Fitting a minibinder to the helical face of an HPt domain

How can a small protein cover a surface that is greasy in the middle and charged at the edges? That was the problem posed by this site on an HPt domain-containing protein from Hyphomonadaceae. Its helices present methionine, leucine, valine, isoleucine and aromatic side chains, bordered by acidic and basic residues, so a partner has to match both shape and polarity. Every structure and binding outcome described here came from computation, with nothing measured in the laboratory.

Target sequence: MTETFALLDREHLKAMTGGDNDLAVEVIEIFRHQAEIWSRMLDPHAEASQWADAAHTLKGASLGIGAILLASKCEKAEKAGRSETPPSVTAAAVMISDIKDALGETLEEVAQVLYEFTSSPPRRAS

Starting binder sequence: MSFEERFESLSSGDLRILTKIAQKIFELFYLIAESKDMDEEEFKKLIAIVKELVKEYKEIMKENQ

In silico complex, binder last:
Amino acid sequence: MTETFALLDREHLKAMTGGDNDLAVEVIEIFRHQAEIWSRMLDPHAEASQWADAAHTLKGASLGIGAILLASKCEKAEKAGRSETPPSVTAAAVMISDIKDALGETLEEVAQVLYEFTSSPPRRAS
Amino acid sequence: MSFEERFESLSSGDLRILTKIAQKIFELFYLIAESKDMDEEEFKKLIAIVKELVKEYKEIMKENQ
């Protein structure tokens, strides 16, 4: 499968806050907190319904901030965990690892966006 | 405070409330992004709701720190 999804849609994030950088920072901090909570519920040894529910919740948060790649990884895991024949623990662990990897990359990108929102670029060269 | 310390200090009721508030915030943001033709008054109303939800989220978090 071809990975064509962006890690973070920065234009989405700017548009949904109406240019209010303080609101964007606050929403992103809530995203980070929720991701921390729900990433701990992504346990491949738990019931498939549990980690599928966590993936669903993280998917919604990801879509809200424009984290399209992370949302796609969460959707894949959620669909697999809710299927009539849920995956093996090994297959679940791979999908959950993919989510956690994408989350880490997303959080790095989010940190850069937060820096830009709280800092003005130089307006002139010295 | 570590994540585990914060997670353990939150009651199951508080965690559920926080998650519902956050879900609404993210749903509203997704709605705004999907509604390319939203008029200015609707946009302002949705942003005001998001700001109130963010405030409520932060208040619960401060009570548990």
């Amino acid at each position: 499968m071809t990975e064509t999804f962006a890690l973070l849609d920065r234009e989405h994030l700017k548009a949904m806050t109406g240019g209010d950088n303080d609101l964007a920072v606050e929403v992103i901090e809530i995203f980070r907190h929720q991701a921390e909570i729900w990433s701990r519920m992504l346990d491949p040894h738990a019931e498939a319904s549990q980690w599928a529910d966590a993936a669903h919740t993280l998917k919604g948060a990801s879509l809200g901030i424009g984290a399209i790649l992370l949302a796609s990884k969460c959707e894949k895991a959620e669909k697999a965990g809710r299927s009539e024949t849920p995956p093996s623990v090994t297959a679940a662990a791979v999908m959950i690892s993919d989510i956690k990897d994408a989350l880490g990359e997303t959080l790095e990108e989010v940190a850069q966006v937060l820096y830009e929102f709280t800092s003005s670029p130089p307006r002139r060269a010295s | 405070m570590s994540f585990e310390e914060r997670f353990e200090s939150l009651s199951s009721g508080d965690l559920r409330i926080l998650t519902k508030i956050a879900q609404k915030i993210f749903e509203l943001f997704y709605l705004i992004a999907e509604s390319k033709d939203m008029d200015e008054e609707e946009f302002k109303k949705l942003i005001a709701i998001v700001k109130e939800l963010v405030k409520e989220y932060k208040e619960i978090m401060k009570e548990n720190q």

The 65-residue binder laid two helices and an N-terminal loop against the site. Each variant was made from the current lead, meaning the best design up to that point, and compared with it. All mutations were in the binder.

The first variant combined R6L, F26K, F29Y and V50A. Arg6 had formed a salt bridge with target Glu36, and Val50 had touched target Leu23. In helix 1, Phe26 had rested on the target's Ile30, Phe31, Ala61, Gly64 and Ile65, and Phe29 on its Met16, Thr17, Val27 and Gly64. With these mutations, the binder was predicted to grip the target far more loosely than the lead did. Leu6 moved to target His33 and Ala50 kept its contact, but Lys26 reached only Gly64 and Tyr29 only Met16. Putting a charge into the hydrophobic patch around Phe26 was a plausible cause, although the mutations could not be separated.

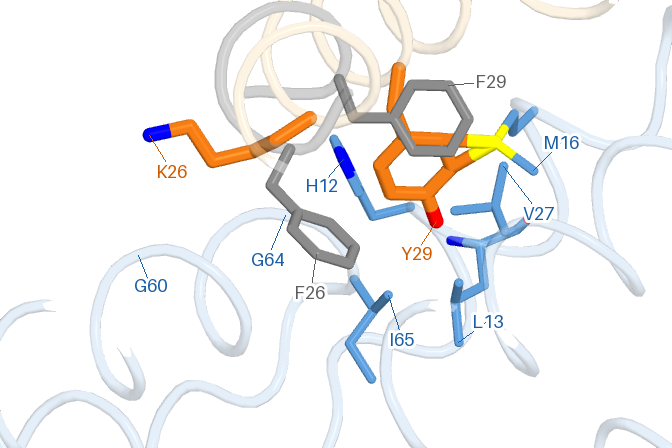
F26K and F29Y near target Met16, Val27, Gly64 and Ile65, with old side chains in gray, new ones in orange and target residues in blue. Throughout, dashed lines are the polar contacts of just the one model drawn; a bond that most other predictions lack is treated as absent in the text.

K58E reversed the charge of a helix 2 lysine that had paired with target Glu26. It yielded a binder predicted to be equivalent to the lead, and it was not kept. Glu58 now sat close to a like charge, with little apparent penalty. The original salt bridge was probably worth little, as is common where water screens charges at the edge of an interface.

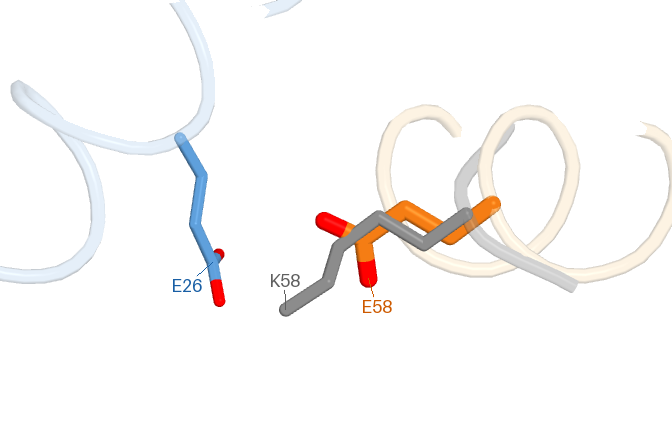
K58E beside target Glu26.

Next came F3W, L18Q, F26V and F43I together. In the loop, Phe3 had lain against the target's Glu36, Ile37 and Arg40. Leu18 had grazed target His33 and Gln34, Phe26 had covered the hydrophobic patch, and Phe43 had met target Gly18. The set left the predicted hold on the target much looser. Trp3 and Ile43 found no lasting partners, and Gln18 stayed marginal. Val26 touched the target's Gly60, Ala61 and Gly64 but fell short of Ile30, Phe31 and Ile65. This suggested that position 26 needed reach as well as hydrophobicity, though the other losses may have contributed.

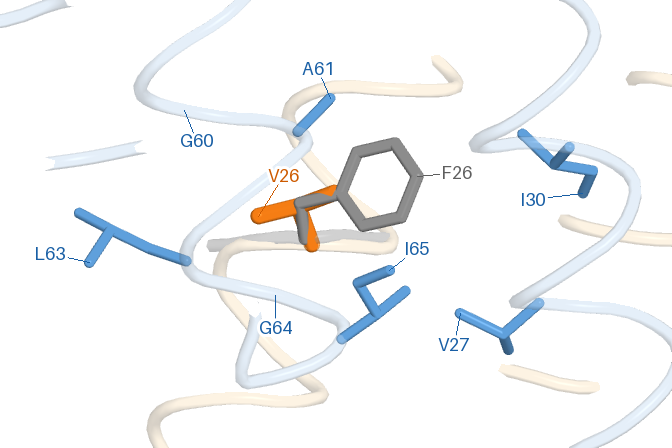
F26V among target Ile30, Gly60, Ala61, Gly64 and Ile65.

R6K kept the positive charge of the loop arginine that bridged to target Glu36. Predicted affinity was maintained, and the lead stayed unchanged. Lys6 made no persistent contact with the target, so this salt bridge also appeared dispensable.

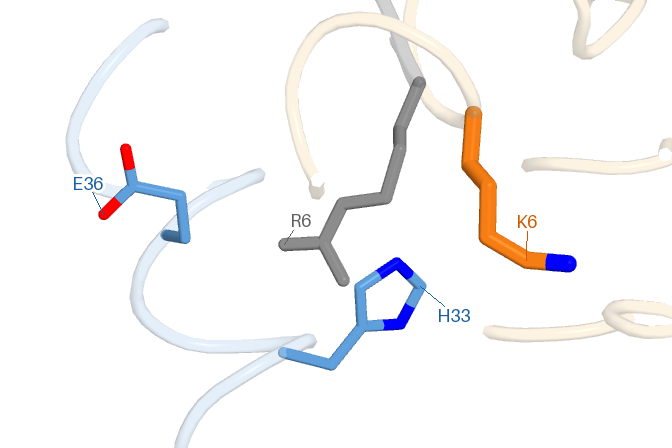
R6K near target His33 and Glu36.

V54D replaced a helix 2 valine that had nestled against the target's Glu26 and Ile30. In this variant, the modelled interaction was greatly weakened. Asp54 lost Ile30 and placed its carboxylate next to that of Glu26. Unlike position 58, this position had supplied hydrophobic packing, so the aspartate probably paid for lost contact and for shedding water on top of the repulsion.

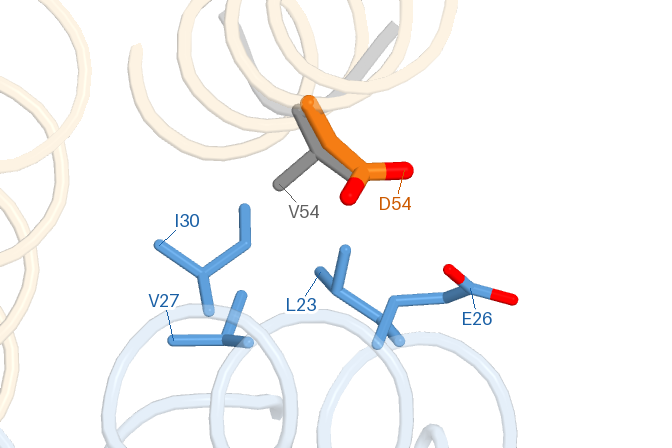
V54D among target Leu23, Glu26, Val27 and Ile30.

Another variant carried R6E, A22K, I25H and I47Q. Arg6 had paired with target Glu36, Ala22 had touched target Gln34, Ile25 had met target Val27, and Ile47 had lain on target Thr17 and Leu23. Once these mutations were made, the expected grip was far looser than the lead's. The binder could not be placed reliably on the target, so no new contacts could be read. Making several nonpolar contact residues polar or charged at once may have removed too much packing.

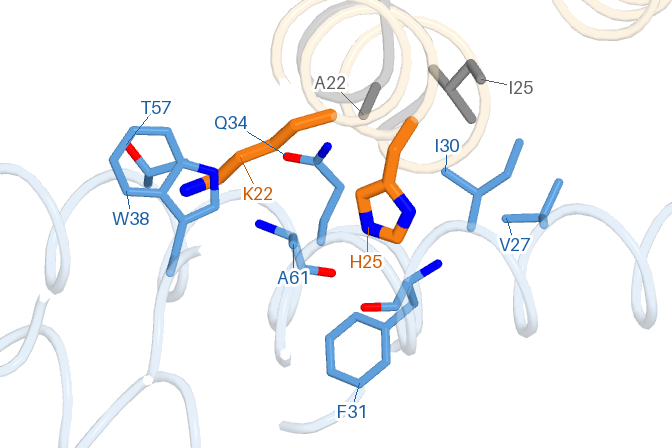
I25H and A22K laid onto the earlier design's pose, near target Val27, Ile30, Gln34 and Trp38.

F7L, L18Y, F29Y and A33D were then tried together. Phe7 had touched target Ile37, Leu18 had skimmed target His33 and Gln34, Phe29 had spanned target Met16, Thr17, Val27 and Gly64, and Ala33 had met target His12. The combination yielded a looser binder in the prediction. Leu7 shifted to target Trp38, Tyr18 leaned on His33, and Asp33 formed a hydrogen bond with His12, while Tyr29 retained only Met16 and Val27. The new hydrogen bond evidently did not offset the costs of the set.

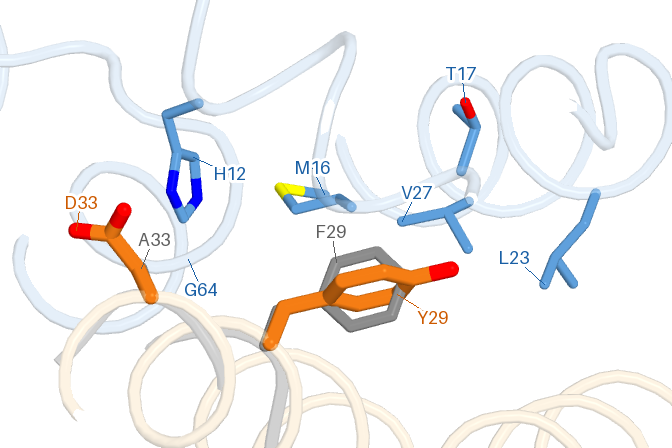
F29Y and A33D near target His12, Met16, Val27 and Gly64.

L18Y was also made alone, enlarging the helix 1 leucine that had only brushed target His33 and Gln34. It left the computed hold looser than the lead's. Tyr18 gained a contact with His33, but farther away Phe29 lost target Thr17 and Gly64 while picking up Leu23, and Phe43 lost target Gly18. The larger ring may have nudged the whole binder out of position, which could also explain the preceding result.

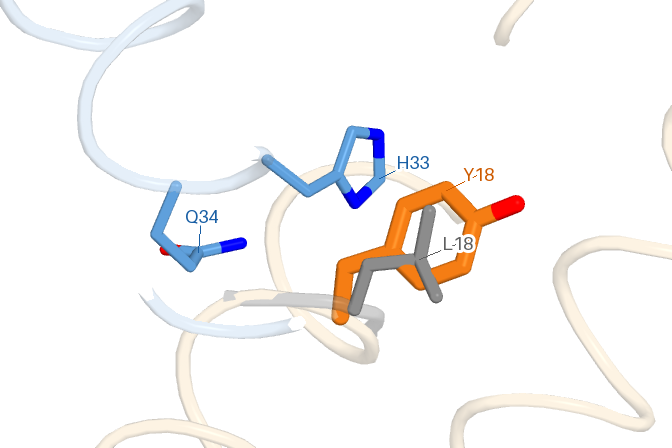
L18Y beside target His33 and Gln34.

The next variant joined F3L, L15Q, A22E and Y57K. Phe3 and Leu15 had both covered target Ile37, and Ala22 had faced target Gln34. Tyr57, in helix 2, had pressed against target Ile30 and His33 while hydrogen bonding to His33 and Gln34. Predicted affinity decreased sharply, and no dependable bound arrangement emerged. Losing the tyrosine's mix of packing and hydrogen bonding was a reasonable suspect, but so was adding polar groups at positions 15 and 22.

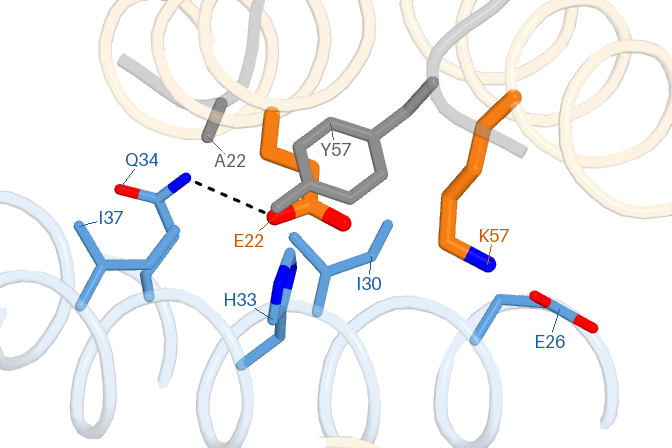
A22E and Y57K near target Ile30, His33, Gln34 and Ile37.

F29T put a small hydroxyl-bearing residue in place of the ring that had contacted the target's Met16, Thr17, Val27 and Gly64. The modelled interaction was greatly strengthened, and this variant became the current lead. Thr29 kept Met16 and formed a hydrogen bond to the backbone of Gly64. Elsewhere, Ala33 reached target Ala15, binder Glu34 hydrogen bonded to target His12, and Val54 met target Leu23. Glycine leaves its backbone accessible, and threonine probably had the right length to use it while letting helix 1 settle closer. Tyrosine, with its hydroxyl at the far end of a ring, had made no such bond.

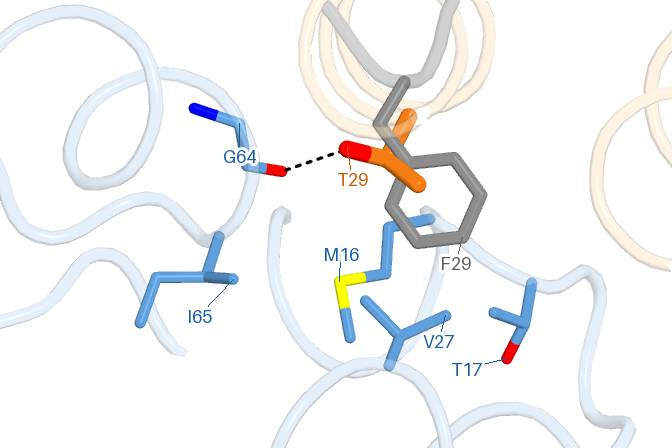
F29T among target Met16, Thr17, Val27, Gly64 and Ile65.

On this new lead, I25M changed the helix 1 isoleucine that touched target Val27. The binder was predicted to grip about as tightly as before, and the variant was set aside. Met25 reached both Val27 and Ile30 of the target, but the bond from binder Glu34 to target His12 and the contact of Val54 with target Leu23 disappeared. Gains and losses may have cancelled.

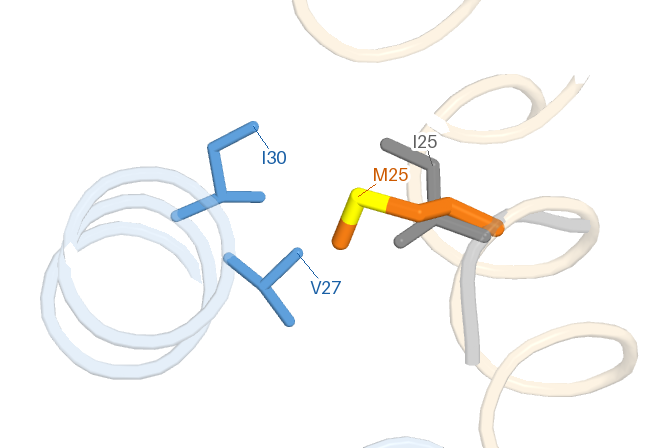
I25M beside target Val27 and Ile30.

E4R reversed the charge of a loop glutamate that had scarcely reached target Arg40. It yielded a binder computed to be on a par with the lead, and it was not adopted. Arg4 had no regular partner, suggesting that this position lay outside the working interface.

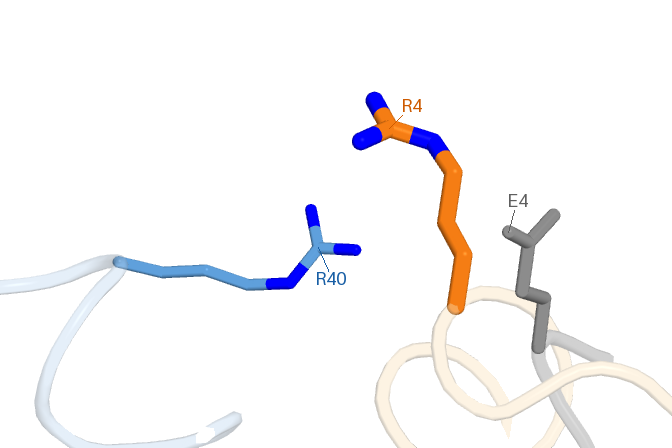
E4R near target Arg40.

F7V shrank a loop residue that, in the current lead, lay on target Ile37 and Arg40. It left the predicted hold as it was, and the lead did not change. Val7 still touched Ile37 and also met target His33, so a smaller nonpolar side chain appeared sufficient here.

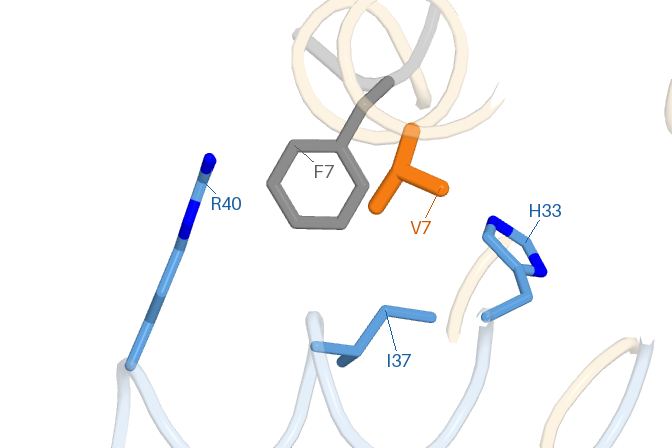
F7V near target His33, Ile37 and Arg40.

S2N, F7P, I25M and I47K were then combined. Ser2 had made no lasting contact, Phe7 had covered target Ile37 and Arg40, Ile25 had touched target Val27, and Ile47 had rested on target Thr17. Predicted affinity increased, and all these mutations passed into a new lead. Asn2 remained free, Pro7 sat on target Glu36 and Ile37, and Met25 again added target Ile30. Lys47 lay along target Leu23 and formed a salt bridge with target Asp20. Lysine suits such a boundary because its carbon chain can pack while its tip pairs with an acid. That was an attractive explanation, especially as I25M alone had been neutral, but I47K was never isolated.

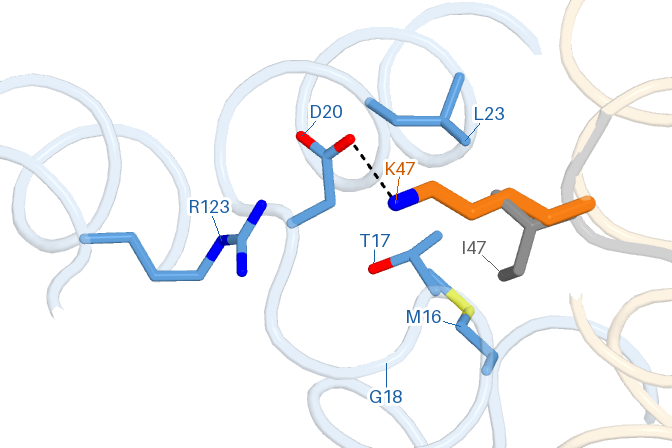
I47K near target Thr17, Gly18, Asp20 and Leu23.

R6E, I32V, K47F and V54Y followed. Arg6 now stood near the like charge of target Arg40, Ile32 touched target Met16, Lys47 paired with target Asp20, and Val54 met target Glu26 and Ile30. In this variant, the predicted interaction was weakened. Glu6 found no partner, Val32 kept Met16, and Tyr54 kept its neighbors while adding a hydrogen bond to target Glu29. Phe47 turned toward the target's Met16, Thr17 and Gly18, and Phe43 lost its contacts there. Lys51 took over the pairing with Asp20, while Lys58 lost its bridge to Glu26. Crowding by the new rings may have outweighed the added bonds.

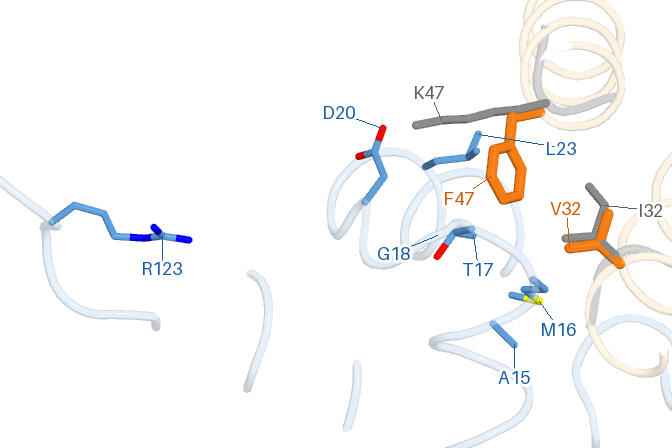
K47F and I32V near target Met16, Thr17, Gly18 and Asp20.

A further variant combined T29Q, Y30F, K51R and M61Y. Thr29 had touched target Met16 and Val27 and bonded to the backbone of target Gly64. Tyr30, Lys51 and Met61 had rested on the target's Leu63, Leu23 and His33, respectively. With these mutations, the binder was expected to grip more loosely than the lead. Every replacement kept those neighbors, and Arg51 added a salt bridge to target Asp20, but Gln29 no longer made the backbone hydrogen bond. Glutamine was probably too long to reproduce the threonine's geometry, though the other mutations could have shared the blame.

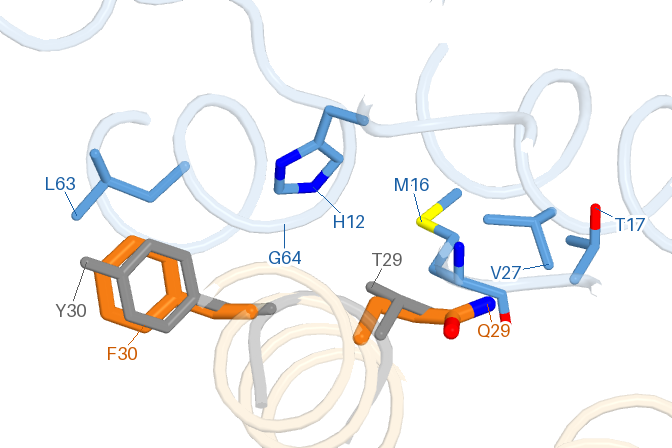
T29Q and Y30F near target Met16, Val27, Leu63 and Gly64.

The best design overall therefore carried S2N, F7P, I25M, F29T and I47K. Its interface was modelled with confidence, and it was predicted to bind far more tightly than the starting design.

Final binder sequence: MNFEERPESLSSGDLRILTKIAQKMFELTYLIAESKDMDEEEFKKLKAIVKELVKEYKEIMKENQ

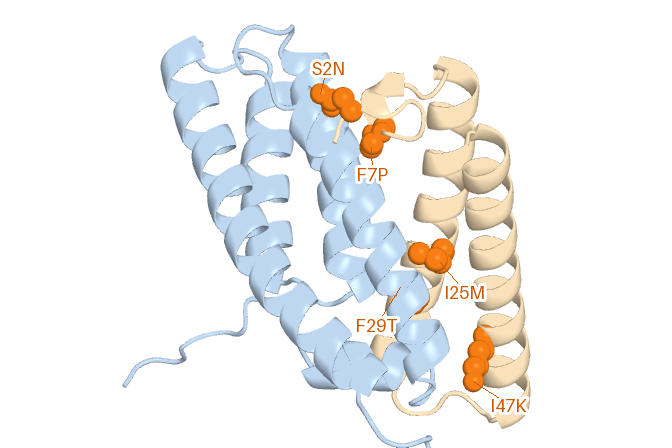
The whole final complex, with the target in pale blue, the binder in pale orange and the side chains that differ from the start as orange spheres.

Taken together, the predictions favored a hydrophobic center with well-placed polar groups around it. The clearest preference was at binder position 29, for a short threonine able to bond to the backbone of target Gly64. Beside it, the best design kept the large ring of Phe26 over the target's Ile30, Phe31, Ala61 and Ile65, with a nonpolar residue at position 25 against target Val27. In helix 2, the predictions favored a compact hydrophobic side chain at position 54. They also supported Tyr57 against target His33 and Gln34, and Lys47 toward target Asp20, although the evidence for these and for Phe26 came only from combined mutations.

Changes at positions 4, 6, 7 and 58 made little predicted difference on their own. The predictions argued against an acid at position 54, a bulky ring at position 18 and, less directly, shrinking or charging position 26 or putting polar residues across several packing positions at once. An extra hydrogen bond or salt bridge did not reliably improve predicted binding, and seemed to help only when the surrounding helices still fitted the target.